Side chains at the interface of a minibinder and an FHA protein

The starting design is a 79-residue minibinder that lays its first strand alongside a strand of its target, with a helix resting against a neighbouring loop. The target is a pSer/pThr/pTyr-binding forkhead associated (FHA) protein from Mycobacteriales, or possibly one domain of it.

Target sequence: MANITADRELFDRMRAREGPDAERVEFPSFYPERRIPLDGNDFLIGKHSASQGLLPEIDLGTAPVDIGVSRSHARLHIDGDTVTVTDLGSTNGTSLNGSDDVIEPETAIPLRSGDRIHVGGWTTITVTRESA

Starting design: SVRETEYIFRLPAGGRVYEFTLFVRVEGDEVRYVLRADPAFGLSAAEMRELEEFRRKVENYTANRIREIREEIARARAQ

Modelled complex:
């Protein structure tokens, strides 16, 4: 399962960092939590783009939009028991579990159940393994 | 293929949390959805107005999201 939330703590940290989009990012006043089953092998985290033919499985381009998220931001890959996240060269980077550091671009980073992926100005995606 | 998404809307009011849950199921070209709301008891007039305003936001979000999903399906069929 992937749970997508608007993360106030992340927002506050990102404003303190003065990133390339820091002054343009506002915390949403109305953003529901989304729960998406991870029932495939590859999940693009990004924003839909008709011009680029992009339709992410984890689409962060629906209103309200996190402007700090790139169209092709990151990818989840699921291979049996293994789950990895790869930053795809995003403008603002991808960080994990409250870290102040972003992960290395184009590098698959293994995840454990309950790991949190931070993208954009305020978006956190929590990945959990379901058991039978 | 089948896609299922759950949207959870939470309103903290009067020391309680009221939830609306939108369940969306996309199966081929078919879009089905159900919007469920927590029951509301013992609210003041002001609290009821706040809840009704929130409900309108939830309903508007739902309508827009379903429209987006149907447009997405229509674009996929055109290819």
């Amino acid at each position: 399962m992937a749970n997508i939330t608007a993360d106030r703590e992340l927002f506050d940290r990102m404003r303190a960092r003065e990133g390339p989009d820091a002054e343009r990012v506002e915390f949403p006043s109305f953003y529901p939590e989304r729960r998406i089953p991870l029932d495939g092998n590859d999940f693009l985290i990004g924003k839909h783009s008709a011009s680029q033919g992009l339709l992410p499985e984890i689409d962060l381009g629906t209103a309200p939009v996190d402007i700090g998220v790139s169209r092709s931001h990151a990818r989840l890959h699921i291979d049996g028991d293994t789950v990895t996240v790869t930053d795809l060269g995003s403008t603002n980077g991808t960080s994990l579990n409250g870290s102040d550091d972003v992960i290395e671009p184009e590098t698959a980073i293994p995840l454990r159940s309950g790991d949190r992926i931070h993208v954009g100005g305020w978006t956190t995606i929590t990945v959990t393994r379901e058991s039978a | 293929s089948v896609r299922e998404t759950e949207y959870i809307f939470r309103l903290p009011a009067g020391g309680r949390v009221y939830e609306f849950t939108l369940f969306v199921r996309v199966e081929g070209d078919e879009v089905r959805y159900v919007l469920r709301a927590d029951p509301a008891f013992g609210l003041s007039a002001a609290e009821m107005r706040e809840l009704e305003e929130f409900r309108r936001k939830v309903e508007n979000y739902t309508a827009n999201r379903i429209r987006e999903i149907r447009e997405e399906i229509a674009r996929a069929r055109a290819q």

Binder E6 and I8 form backbone hydrogen bonds with target R35 and E33, respectively. Salt bridges link binder E6 to target R35 and binder R10 to target E33. Binder F9 and Y61 meet the target's loop residues F30 and P32.

All structures and binding changes here are computational predictions, not observations. Each trial mutates the reference, meaning the best design so far.

Trial 1. Does the variant with R3->K and E6->W bind more tightly than the starting design?

Result: Yes, far more tightly, by prediction. Binder position 3 makes no steady contact either way. W6 gives up the salt bridge to target R35 but keeps the backbone bond and lies against target M1, R35 and P37, while binder V2 gains target I36 and E57. The broad ring probably suits this surface better than a charge does. The variant becomes the reference.

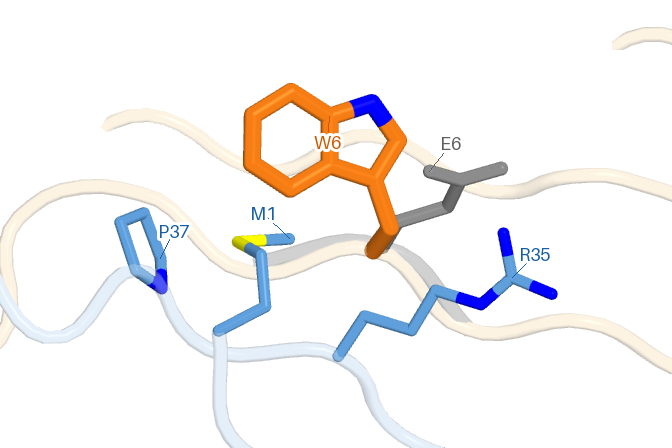
E6->W beside target M1, R35 and P37, with the old side chain gray, the new one orange and target residues blue. Throughout, dashed lines are the polar contacts of just the one model drawn; the discussion ignores those that don't recur across predictions.

Trial 2. Do V2->L and F54->L make this a weaker binder?

Result: Yes, it is predicted to be weaker. Binder L2 leaves target I36 and E57 and only grazes target D39. Binder L54 still meets target F30, though without an aromatic ring. Either change could be responsible, and neither is kept.

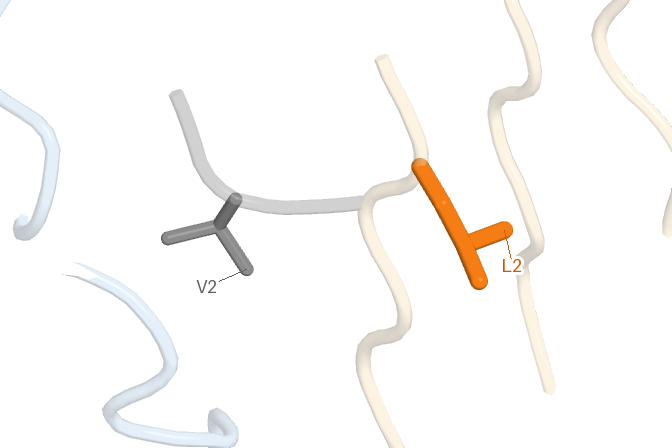
V2->L, with the old binder laid onto the new pose and no target residue close enough to draw.

Trial 3. What is the expected effect of F9->I and R10->G on binding?

Result: They are expected to diminish it greatly. In the reference, binder F9 rests on target F30 and P32, and binder R10 pairs with target E33. The variant cannot be placed reliably, so its contacts are unknown. Losing a ring and a charge, while putting flexible glycine in a strand, plausibly undermines the fit.

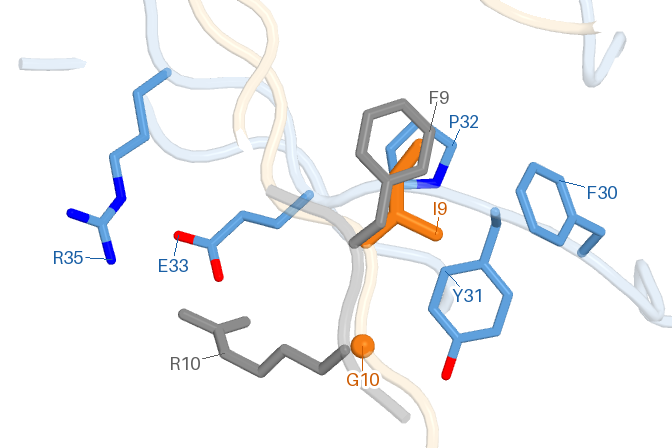
F9->I and R10->G, laid onto the reference pose, near target F30, Y31, P32, E33 and R35.

Trial 4. Could W6->E and R36->K cost the binder some of its grip?

Result: Yes, the modelled grip loosens. Binder E6 recovers its salt bridge to target R35 but loses the ring's packing against target M1, R35 and P37. Binder position 36 has no steady contact before or after, so the missing tryptophan is the likelier cause.

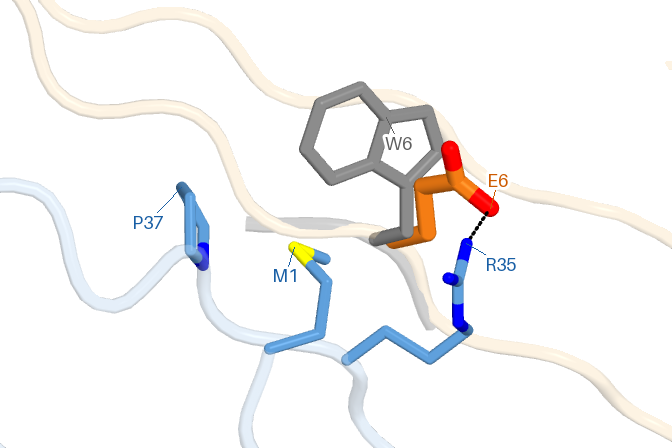
W6->E beside target M1, R35 and P37.

Trial 5. Is it true that E4->L and W6->E would impair recognition of the target?

Result: True, predicted recognition is impaired. Binder position 6 again trades packing for a salt bridge. Binder E4 sits against target P37, whereas L4 only brushes target R35, I36 and P37. Binder V2 also loses its contacts, suggesting a looser fit at this end of the strand.

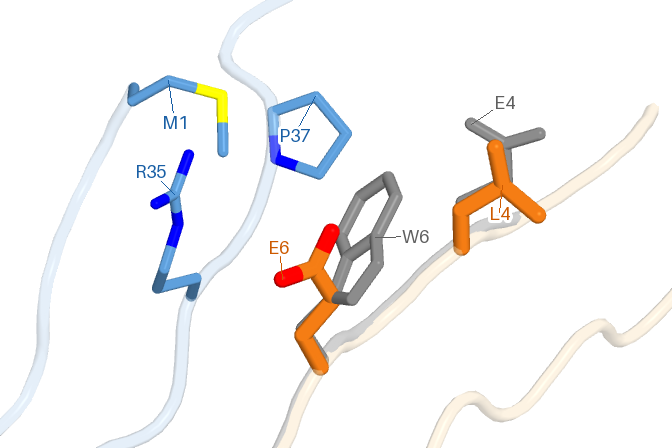
W6->E and E4->L beside target M1, R35 and P37.

Trial 6. Do E4->R and W6->E favour or disfavour binding?

Result: They disfavour it in the model. Like leucine, binder R4 merely skims target R35, I36 and P37, and binder V2 again disengages. Such different side chains at position 4 give a similar outcome, which points toward the shared loss of W6.

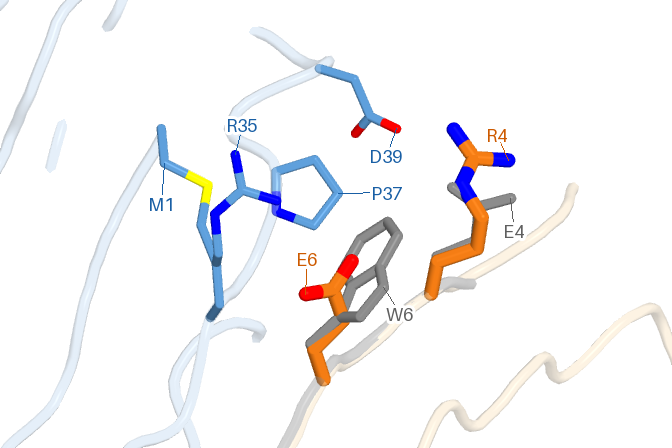
W6->E and E4->R beside target M1, R35, P37 and D39.

Trial 7. Does the variant with F9->N and Y61->H bind more tightly than the reference?

Result: No, it is predicted to bind far less tightly. Both original rings contact target F30 and P32, and the variant has no dependable placement. Smaller, more polar side chains probably cover this hydrophobic patch poorly.

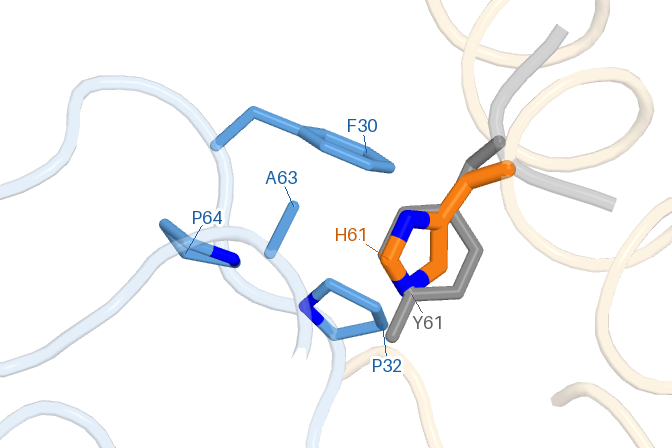
Y61->H near target F30, P32, A63 and P64.

Trial 8. Do I8->L and E68->H weaken the binder?

Result: Yes, computed binding is weaker. Binder L8 keeps the backbone bond to target E33 and the packing against target E33 and R35. Binder position 68 exchanges a faint touch on target T62 for contact with target H48. Binder V2 loses its partners, but the contacts at the mutated sites do not explain the decline.

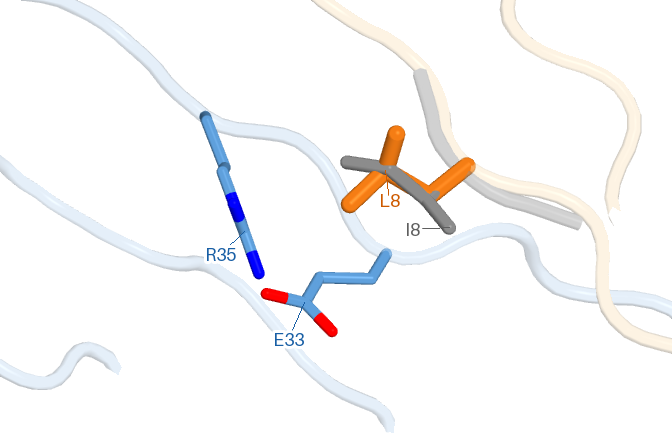
I8->L beside target E33 and R35.

Trial 9. What effect should we expect from F54->Y and Y61->R?

Result: Binding is expected to fall sharply. Both binder helix positions still touch target F30, and R61 adds a hydrogen bond to its backbone. However, contact from position 61 to target P32 disappears, as do the contacts of binder V2. A hydrogen bond may be poor compensation for a ring against proline, though Y54 could also contribute.

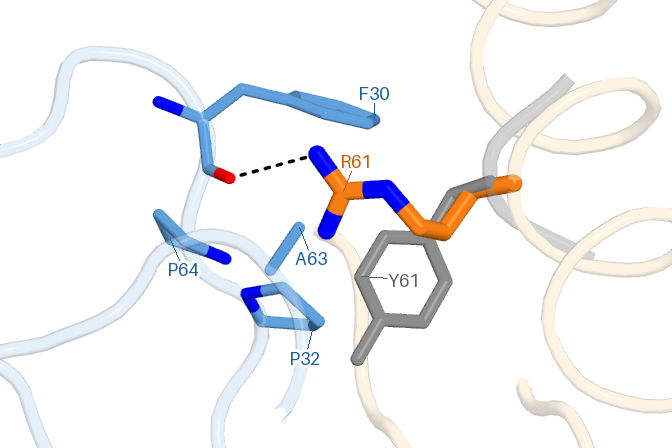
Y61->R near target F30, P32, A63 and P64.

Trial 10. Could V58->E and Y61->R loosen the binder's hold?

Result: Yes, the predicted hold loosens greatly. In the reference, binder V58 lightly touches target F30, which binder Y61 covers along with target P32. No trustworthy arrangement emerges for the variant. Placing charges beside this nonpolar patch is probably costly.

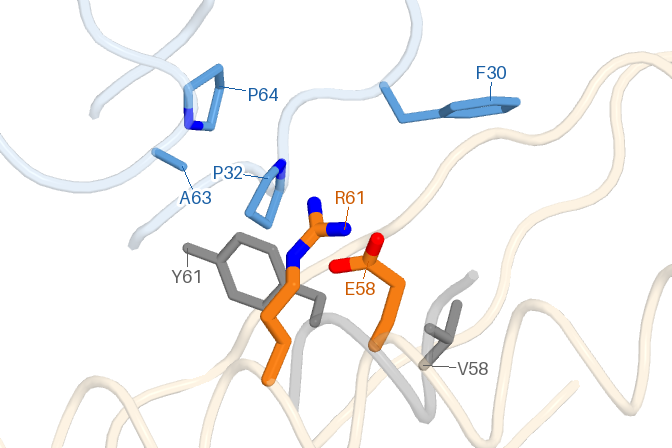
Y61->R and V58->E near target F30, P32, A63 and P64.

Trial 11. Is it true that F9->H and Y61->F would impair recognition?

Result: True, and severely so in the model. Both binder positions remain aromatic, yet their fit on target F30 and P32 gives way to an uncertain placement. Every variant replacing F9 has fared very poorly, which casts suspicion on the more polar histidine, but the loss of the Y61 hydroxyl is not tested separately.

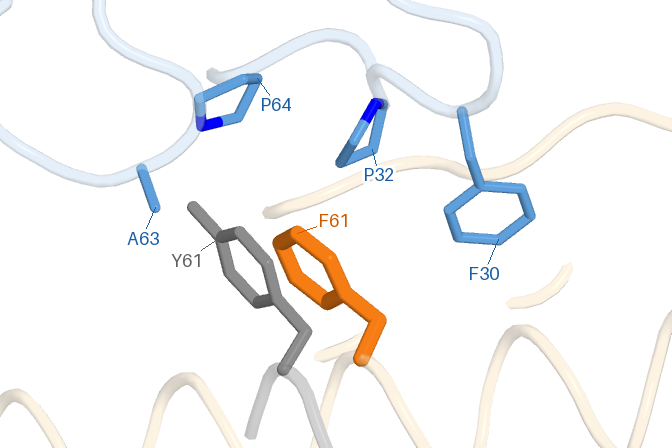
Y61->F near target F30, P32, A63 and P64.

Trial 12. Do S1->H and W6->H work for or against binding?

Result: They work strongly against predicted binding. Binder H6 retains the backbone bond to target R35 but none of tryptophan's packing, perhaps because its ring is too small. Binder position 1 loses a glancing contact with target E57, and binder V2 lets go of target I36 and E57.

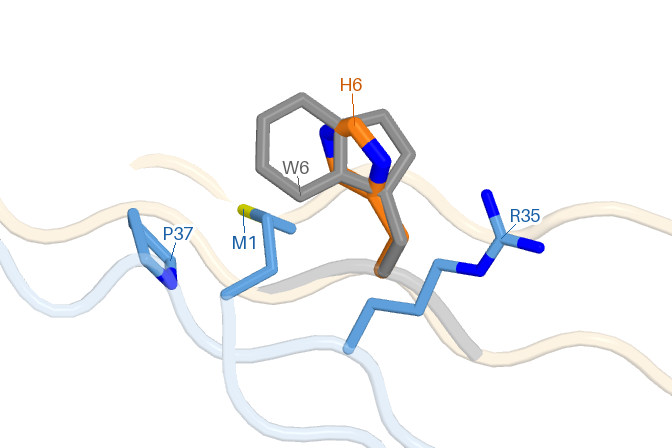
W6->H beside target M1, R35 and P37.

Trial 13. Does the variant with E4->D and Y7->L bind more tightly than the reference?

Result: No, far less tightly, as computed. The shorter binder D4 only grazes target R35, I36 and P37, where E4 rests against the proline. Binder L7 still contacts target P32 and R34. Tyrosine's flat face may fit them better, but the contacts alone do not explain so large a drop.

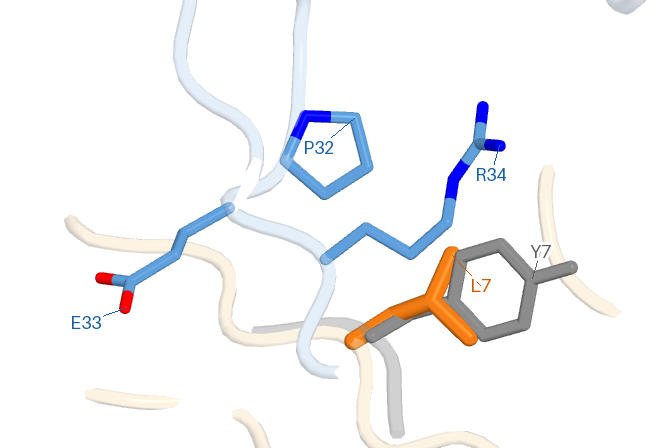
Y7->L beside target P32, E33 and R34.

Trial 14. Do W6->F and R65->K make this a weaker binder?

Result: Yes, much weaker in the prediction. Binder F6 keeps only the backbone bond to target R35, and binder V2 loses its contacts. Binder position 65 moves from resting on target T62 to hydrogen bonding with it and the backbone of target A63, while binder E72 bonds to target H48. These gains apparently cannot replace tryptophan's packing. The trial 1 design remains the reference.

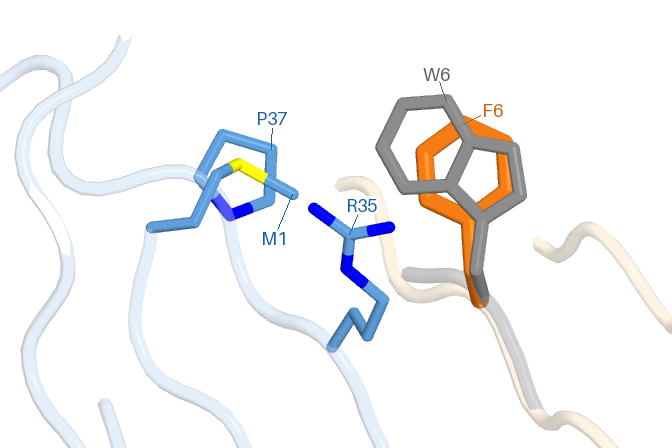
W6->F beside target M1, R35 and P37.

Trial 15. What is the expected effect of T5->Q and F41->Y?

Result: They are expected to enhance binding. Binder T5 simply leans on target R34, whereas the longer Q5 hydrogen bonds to it and reaches target I36. Binder Y61 gains target A63, and binder W6 loses target M1. Position 41, in a binder loop, makes no steady contact either way, so glutamine is the likelier contributor. Both mutations enter the reference.

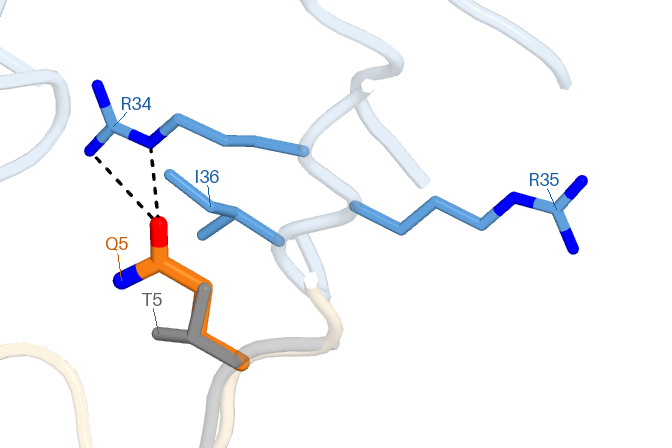
T5->Q beside target R34, R35 and I36.

Trial 16. Could E72->I and R75->V cost the binder some of its grip?

Result: No, the predicted grip tightens. Binder E72 touches target L55 but lies near the like-charged target D59. I72 removes that pairing and nestles among target H48, A50, G53, L54 and L55. Binder V75 meets target G53, where R75 has no steady partner.

Elsewhere, binder K3 and R65 gain salt bridges to target E57 and D59, respectively, while binder V2 disengages and the W6 ring leaves target R35. More nonpolar contact and less repulsion plausibly explain the net gain. This variant becomes the reference.

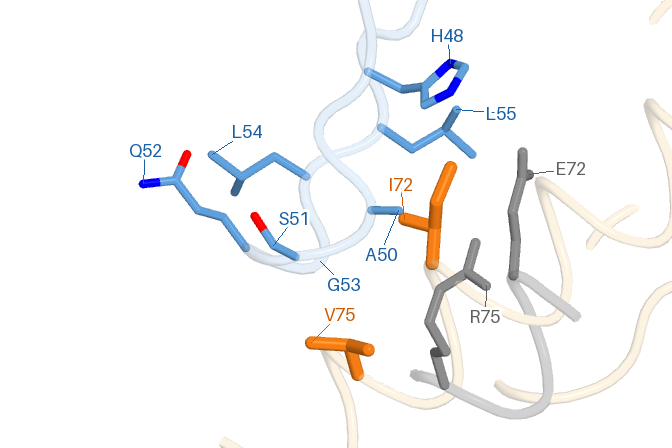
E72->I and R75->V beside target H48, A50, S51, Q52, G53, L54 and L55.

Trial 17. Is it true that R65->I and E68->H would impair recognition?

Result: True, modelled recognition is impaired. Binder I65 still touches target T62 but loses arginine's hydrogen bond to it and the salt bridge to target D59. Binder H68 keeps a hydrogen bond to target T62 and replaces a like-charge encounter with target D59 with another. The salt bridge from binder K3 also goes, although binder V2 and W6 regain contacts. The lost charge pairs may outweigh the gains, and the reference stands.

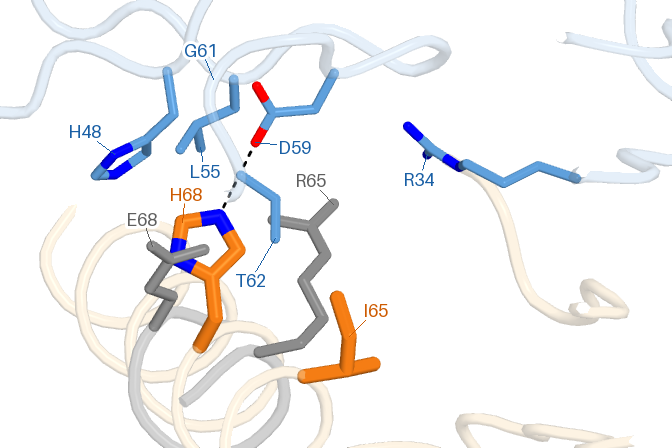
E68->H and R65->I near target R34, H48, L55, D59, G61 and T62.

The best design overall comes from trial 16. It carries R3->K, T5->Q, E6->W, F41->Y, E72->I and R75->V, and is predicted to bind far better than the start, with a confidently modelled interface.

Final design: SVKEQWYIFRLPAGGRVYEFTLFVRVEGDEVRYVLRADPAYGLSAAEMRELEEFRRKVENYTANRIREIREIIAVARAQ

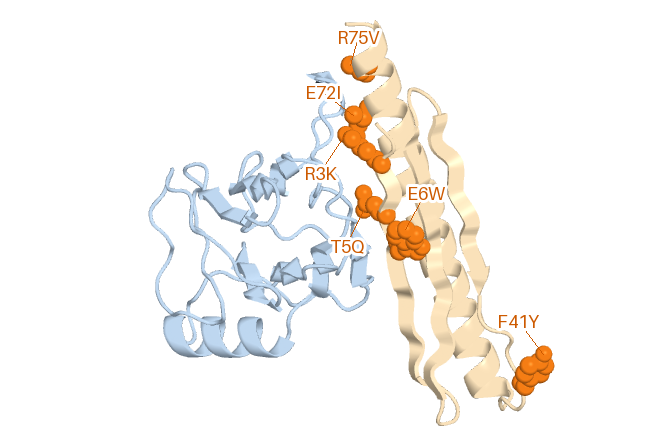
The final complex, with the target pale blue, the binder pale orange and side chains that differ from the start as orange spheres.

So what does this target want? Mutations come in pairs here, so single-position preferences are inferences. Along the binder strand, the predictions favour backbone pairing from positions 6 and 8 to target R35 and E33. They prefer tryptophan at 6, against target P37, over glutamate, histidine or phenylalanine, and glutamine at 5 to reach target R34 and I36. Binder Y7, I8 and the positive R10 are worth retaining.

Around target F30 and P32, the predictions favour a hydrophobic, largely aromatic cover from binder F9, F54, V58 and Y61. Farther along the helix, they favour arginine at 65 facing target D59, and nonpolar side chains at 72 and 75 against the target stretch from H48 to L55. They argue against smaller rings at 6, smaller polar or charged replacements around target F30, and an acid at 72. Extra hydrogen bonds do not rescue the variants that give up ring packing.